The starting design is a helical minibinder of 90 residues, and the modelling finds no reliable way for it to sit on its target, the single-stranded DNA-binding protein from Pseudomonadota. All structures and changes in binding described here are computed, with none measured in the lab.

Target: MATRGVNKVILIGNLGADPEVRYTPSGDAVANVRLATSETWKDRATGELQERTEWHNVVFFGKTAEIVKQYLRKGSKIYVEGKLRTRKWQTQDGQDRYTTEVVVDMGGTMQMLDSRQGSASSVPLEDTPPPARSRPTTPDAARPSHPDSGGFGDGADFDDDIPF

Starting binder: SEEEEEEFEELFEEVEELAAEYDEEEEGLREMIRRAVRILRENLPKMSERDRRELREFLRQVIKRPDYLAFIALELYAEKILAKVRRRAQ

How does E27P/L76H alter the way the binder recognises the target?

Prediction: Recognition improves, and a defined pose appears. Pro27, in a binder loop, rests on target Trp89 and hydrogen-bonds through its backbone to target Arg87. His76, in helix 4, meets target Phe61. Both rings plausibly suit these aromatic partners, though neither replacement can take sole credit. This candidate becomes the current lead.

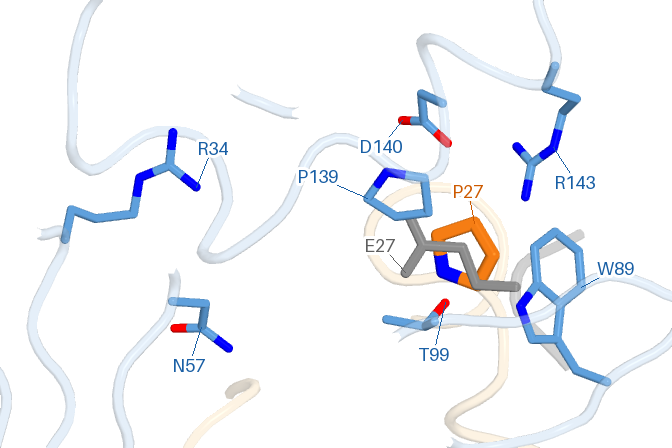
E27P near target Trp89 and Thr99, with the old side chain gray, the new one orange and target residues blue. Throughout, dashed lines are the polar contacts of just the one model drawn; the text counts only contacts that most of the models share.

What does I72S do to complex formation?

Prediction: Complex formation is disfavoured, and the pose becomes uncertain. Ile72, in helix 4, lightly touches a target patch including Val30, Val59 and Phe61. Small, polar serine probably covers this greasy surface poorly.

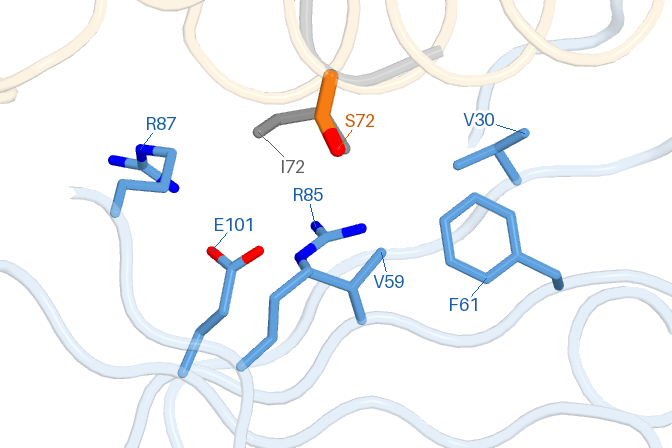
I72S with target Val30, Val59 and Phe61.

Is P27K/D67Y/E75F a good or bad idea for binding?

Prediction: Bad idea; modelled binding drops sharply, leaving no dependable pose. The candidate gives up the proline on target Trp89 and salt bridges from loop Asp67 to target Arg22 and from helix 4's Glu75 to target Arg85. Any of these losses could matter.

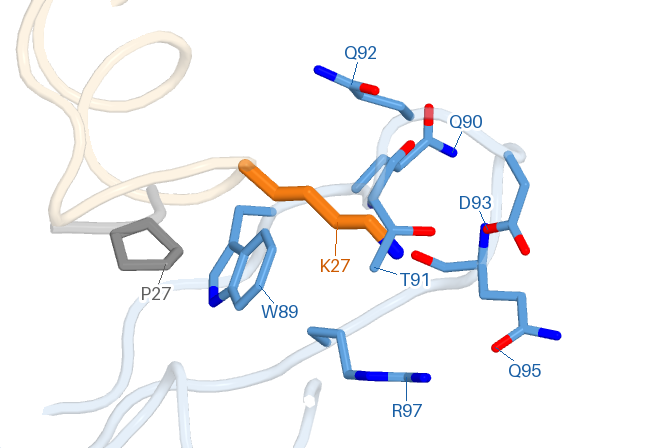
P27K laid onto the earlier pose, near target Trp89 and Gln90.

How does G28V affect recognition?

Prediction: Recognition worsens, with no settled pose. Binder Gly28 grazes target Arg87 and Trp89. Branched valine may crowd them or restrict a loop shape that glycine allows.

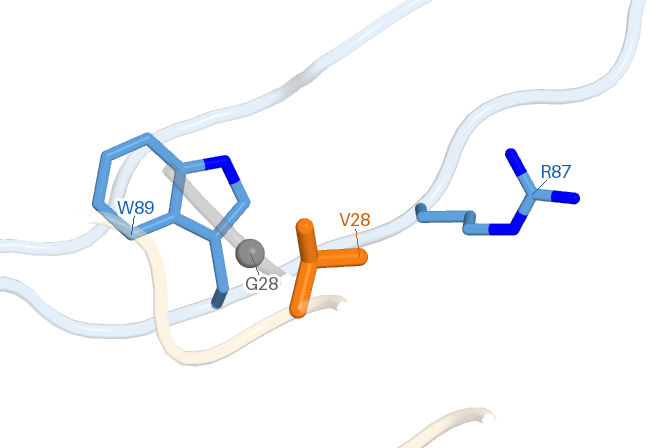
G28V with target Arg87 and Trp89.

What do you expect of E57V for complex formation?

Prediction: Complex formation is about the same. Glu57, in helix 3, lies against target Pro25. Valine makes no lasting contact, while binder Tyr77 picks up that proline, perhaps compensating. The current lead stays.

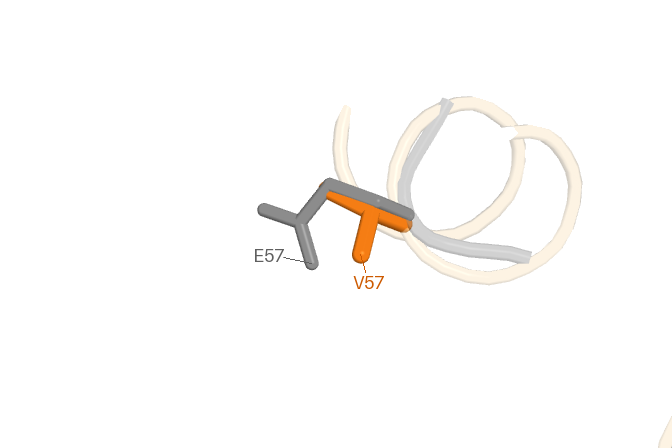
E57V with the old binder laid onto the new pose and no target residue close enough to draw.

E26D/A73L: good idea or bad idea?

Prediction: Bad idea; expected binding falls and the pose is no longer clear. Loop Glu26 has no steady partner, whereas Ala73 in helix 4 sits against target Val30. Leucine may be too bulky there, but its effect is not isolated.

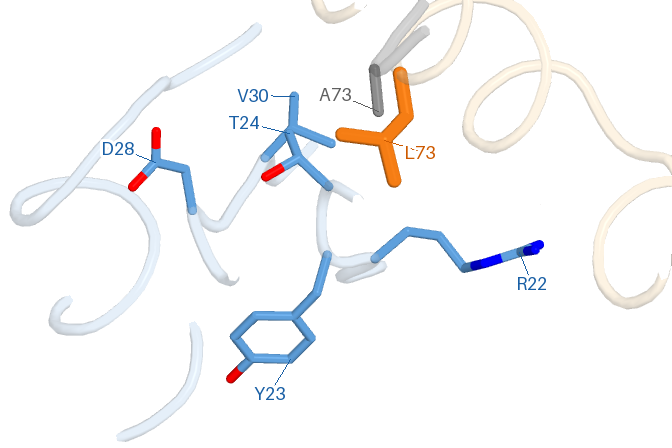
A73L with target Arg22, Thr24 and Val30.

Does E24D change how the binder recognises the target?

Prediction: Recognition is essentially unchanged. This helix 1 replacement shortens the side chain and keeps its charge, and neither version holds a target contact. It is not kept.

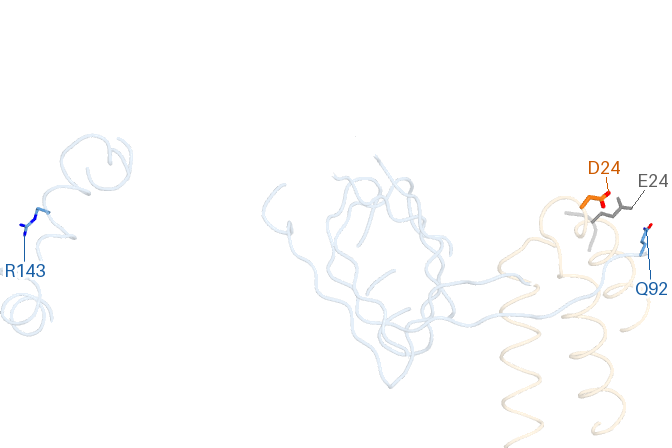
E24D with target Gln92 and Arg143.

What is the outcome of A70Y for complex formation?

Prediction: Complex formation is strongly favoured. Ala70, in helix 4, only brushes target Arg22, while tyrosine packs against it, plausibly because an aromatic face suits arginine's flat, charged end. The pose shifts, bringing binder Ala73 onto target Thr24 and binder Tyr77 onto target Pro25 and Ser26. Binder Arg65 loses a backbone hydrogen bond to target Arg22 but also escapes its like charge. This is now the current lead.

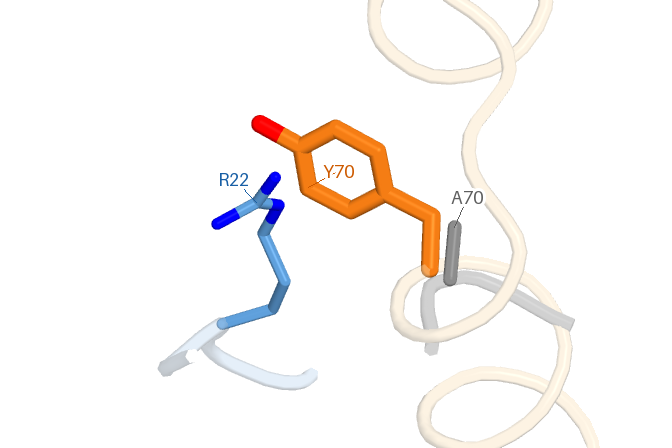
A70Y with target Arg22.

Is H76Q/Y77F a good move for binding?

Prediction: No; computed binding weakens. In helix 4, Gln76 still meets target Phe61, though without histidine's ring. Phe77 keeps target Pro25 and Ser26 but loses tyrosine's contact with target Thr24. Either change could loosen the fit.

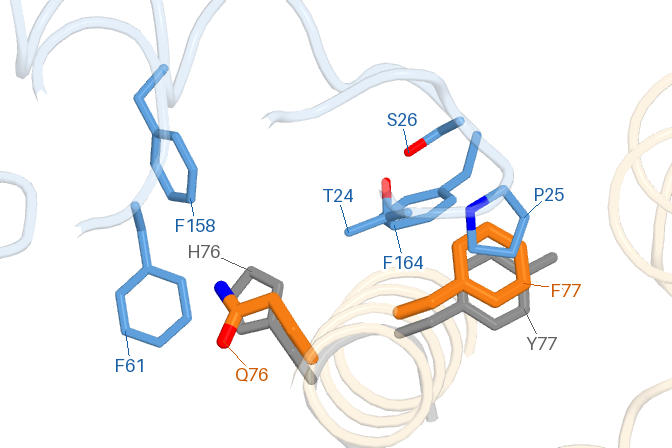
H76Q/Y77F with target Thr24, Pro25, Ser26 and Phe61.

How does E31A/L55R/K80R alter recognition?

Prediction: Recognition worsens greatly, and no reliable pose remains. Beforehand, Glu31 in helix 2 skims target Lys88, Leu55 in helix 3 skims target Pro25, and Lys80 in helix 4 forms a salt bridge with target Asp28. Arg80 keeps that charge, but the other replacements make the binder more positive, perhaps unhelpfully on an arginine-rich site.

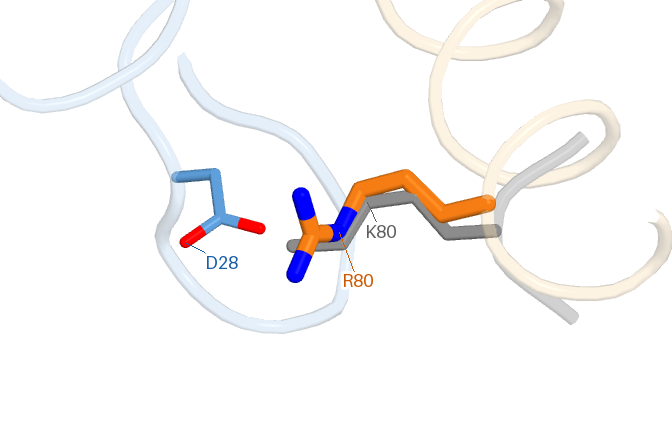
K80R laid onto the earlier pose beside target Asp28.

What happens to complex formation with E31K/E54V?

Prediction: Complex formation is strongly disfavoured, and the pose moves. Binder Lys31 still grazes target Lys88, and Val54 in helix 3 retains glutamate's packing on target Pro25. The contacts explain little, although reversing the charge beside a lysine may cause repulsion.

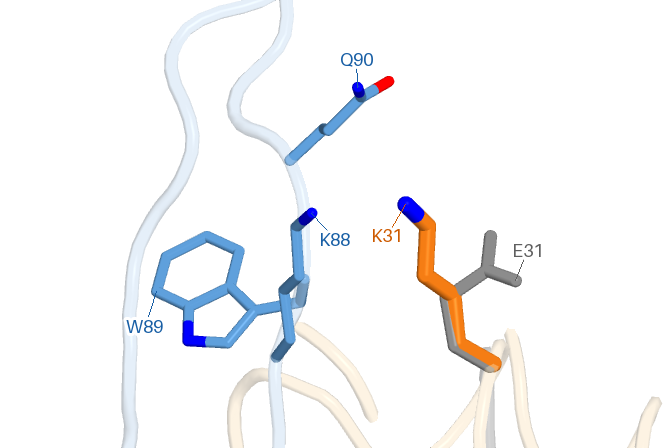
E31K near target Lys88 and Trp89, with the old binder laid onto the new pose.

Good idea or bad for binding: M32K/E54G/D67S?

Prediction: Bad idea; modelled affinity falls steeply as the binder shifts. In helix 2, Lys32 packs on target Arg87 as methionine does, but brings positive charge close to target Arg85. Binder Gly54 keeps only slight contact with target Pro25. Binder Ser67 trades the salt bridge for hydrogen bonds to target Glu20 and Arg22. Poorer charge matching and thinner packing may both contribute.

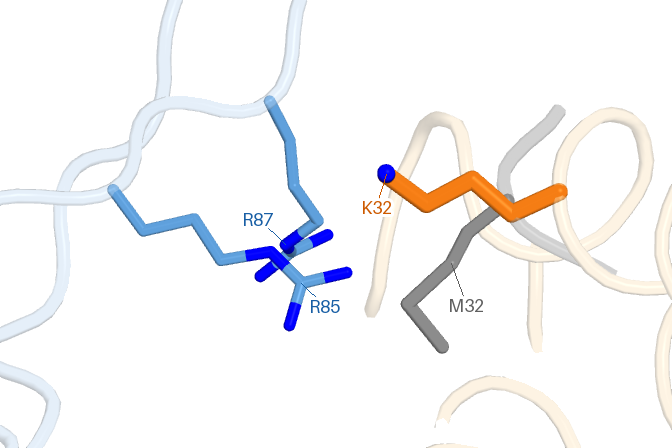
M32K with target Arg85 and Arg87.

What does L69K/E75Q/K80R mean for recognition?

Prediction: Recognition is much worse, and the pose is unresolved. Leu69, in helix 4, nestles among target Glu20, Val21, Arg22, Val30, Ala31 and Asn32, where burying a lysine would probably be costly. Binder Gln75 also lacks the charge that pairs with target Arg85, while binder Arg80 could in principle still pair with target Asp28. Their separate effects are unknown.

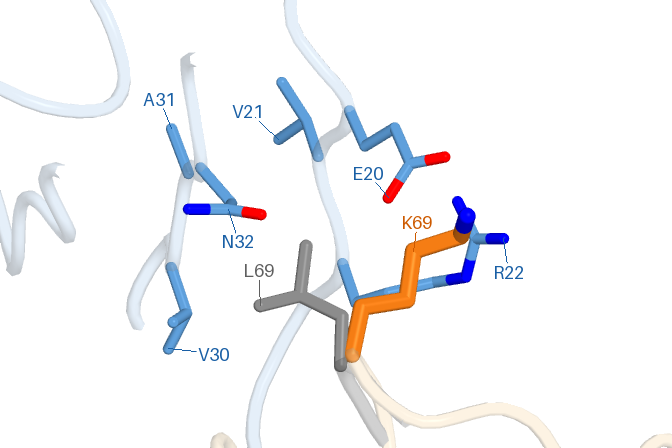
L69K laid onto the earlier pose among target Val21, Arg22, Val30 and Ala31.

How should F58Y/H76Y affect complex formation?

Prediction: Complex formation is heavily disfavoured. Tyr58, in helix 3, keeps phenylalanine's packing on target Thr24 and Pro25. Binder Tyr76 stays on target Phe61 and also reaches target Thr24. These contacts do not explain the decline, though two larger side chains near the same threonine might crowd it.

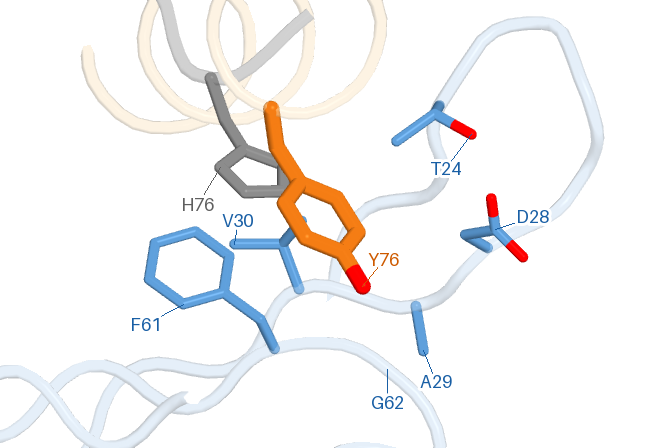
H76Y with target Thr24, Val30 and Phe61.

Is L18A/D23E/E57A a good or bad idea?

Prediction: Good idea; expected affinity rises. In helix 1, the longer Glu23 just reaches target Trp89, where aspartate has no steady contact. Binder positions 18 and 57 have no lasting target partner before or after. So small a contact change leaves the gain largely unexplained. All three replacements pass into the current lead.

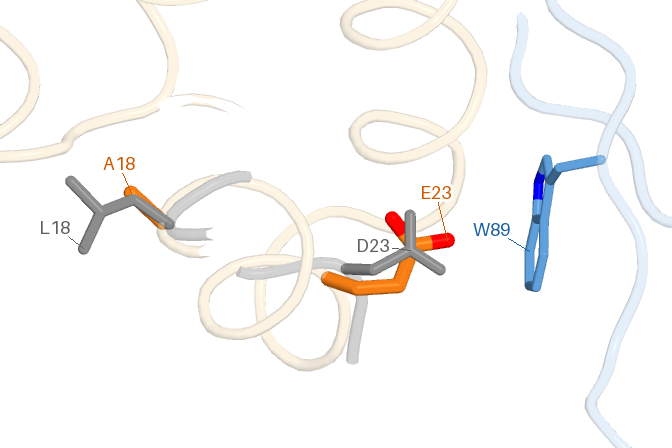
L18A/D23E with target Trp89.

How does F58Y alone alter recognition?

Prediction: Recognition worsens. The binder's ring still lies on target Thr24 and Pro25, and binder Ala73 gains contact with target Val30. No lost contact accounts for this, but the added hydroxyl may be awkward to accommodate.

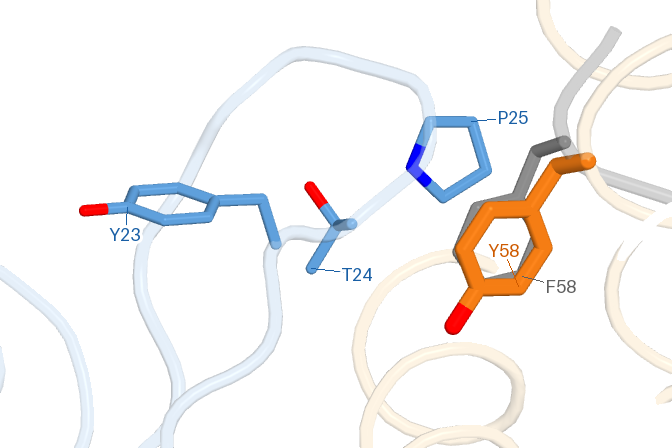
F58Y with target Tyr23, Thr24 and Pro25.

What outcome do you predict for complex formation with F58Y/P66K?

Prediction: Complex formation is strongly disfavoured. Binder Tyr58 keeps its packing and adds a hydrogen bond to target Thr24, while loop position 66 has no steady contact either way. The pose shifts: binder Tyr68 gains a hydrogen bond to target Arg87 but loses one to target Asn57, and binder Ala73 leaves target Thr24. Since the drop exceeds that of F58Y alone, Pro66 may help by stiffening the loop before helix 4.

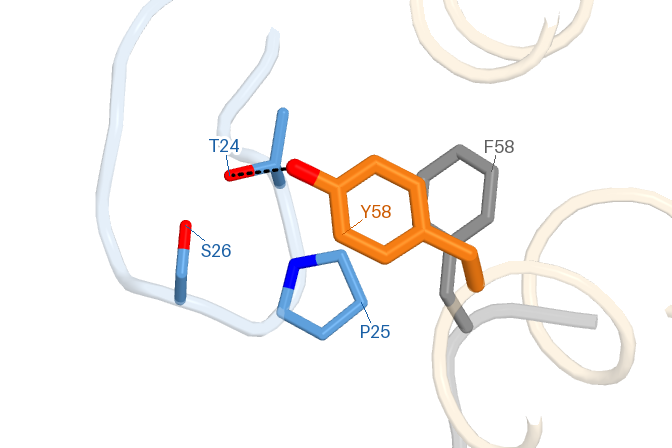
F58Y near target Thr24, Pro25 and Ser26, with the old binder laid onto the new pose.

The best design overall carries L18A/D23E/E27P/E57A/A70Y/L76H. It is predicted to bind far better than the start, with a confidently modelled interface.

Final binder: SEEEEEEFEELFEEVEEAAAEYEEEEPGLREMIRRAVRILRENLPKMSERDRRELRAFLRQVIKRPDYLYFIALEHYAEKILAKVRRRAQ

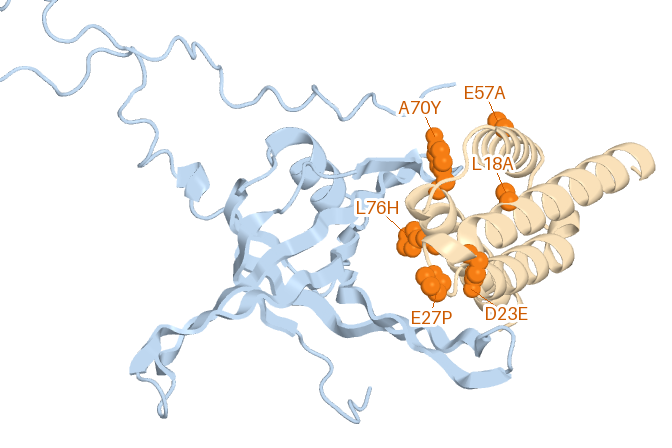
The final complex, with the target pale blue, the binder pale orange and side chains that differ from the start as orange spheres.

The predictions favor a binder that lays helix 4 across the target's strands. The clearest single gain comes from an aromatic side chain, Tyr70, against target Arg22. Nonpolar Leu69 fills the patch around target Val21 and Val30, Ile72 and His76 cover target Phe61, and small Ala73 fits against target Thr24. Binder Phe58, Glu54 and Tyr77 gather around target Pro25. Elsewhere, binder Met32 packs on target Arg87, and binder Pro27 rests on target Trp89, its backbone now hydrogen-bonded to target Thr99.

The modelled polar contacts call for complementary partners: acidic Asp67 and Glu75 for target Arg22 and Arg85, basic Lys80 for target Asp28, and Tyr68 hydrogen-bonding to target Asn57 and Glu101.

The predictions argue against serine at binder position 72, valine at 28 and tyrosine at 58. Less certainly, since these replacements come in groups, they discourage burying charge at 69, removing salt bridges, or placing lysine near the target's basic residues. An added contact does not by itself mean better predicted binding.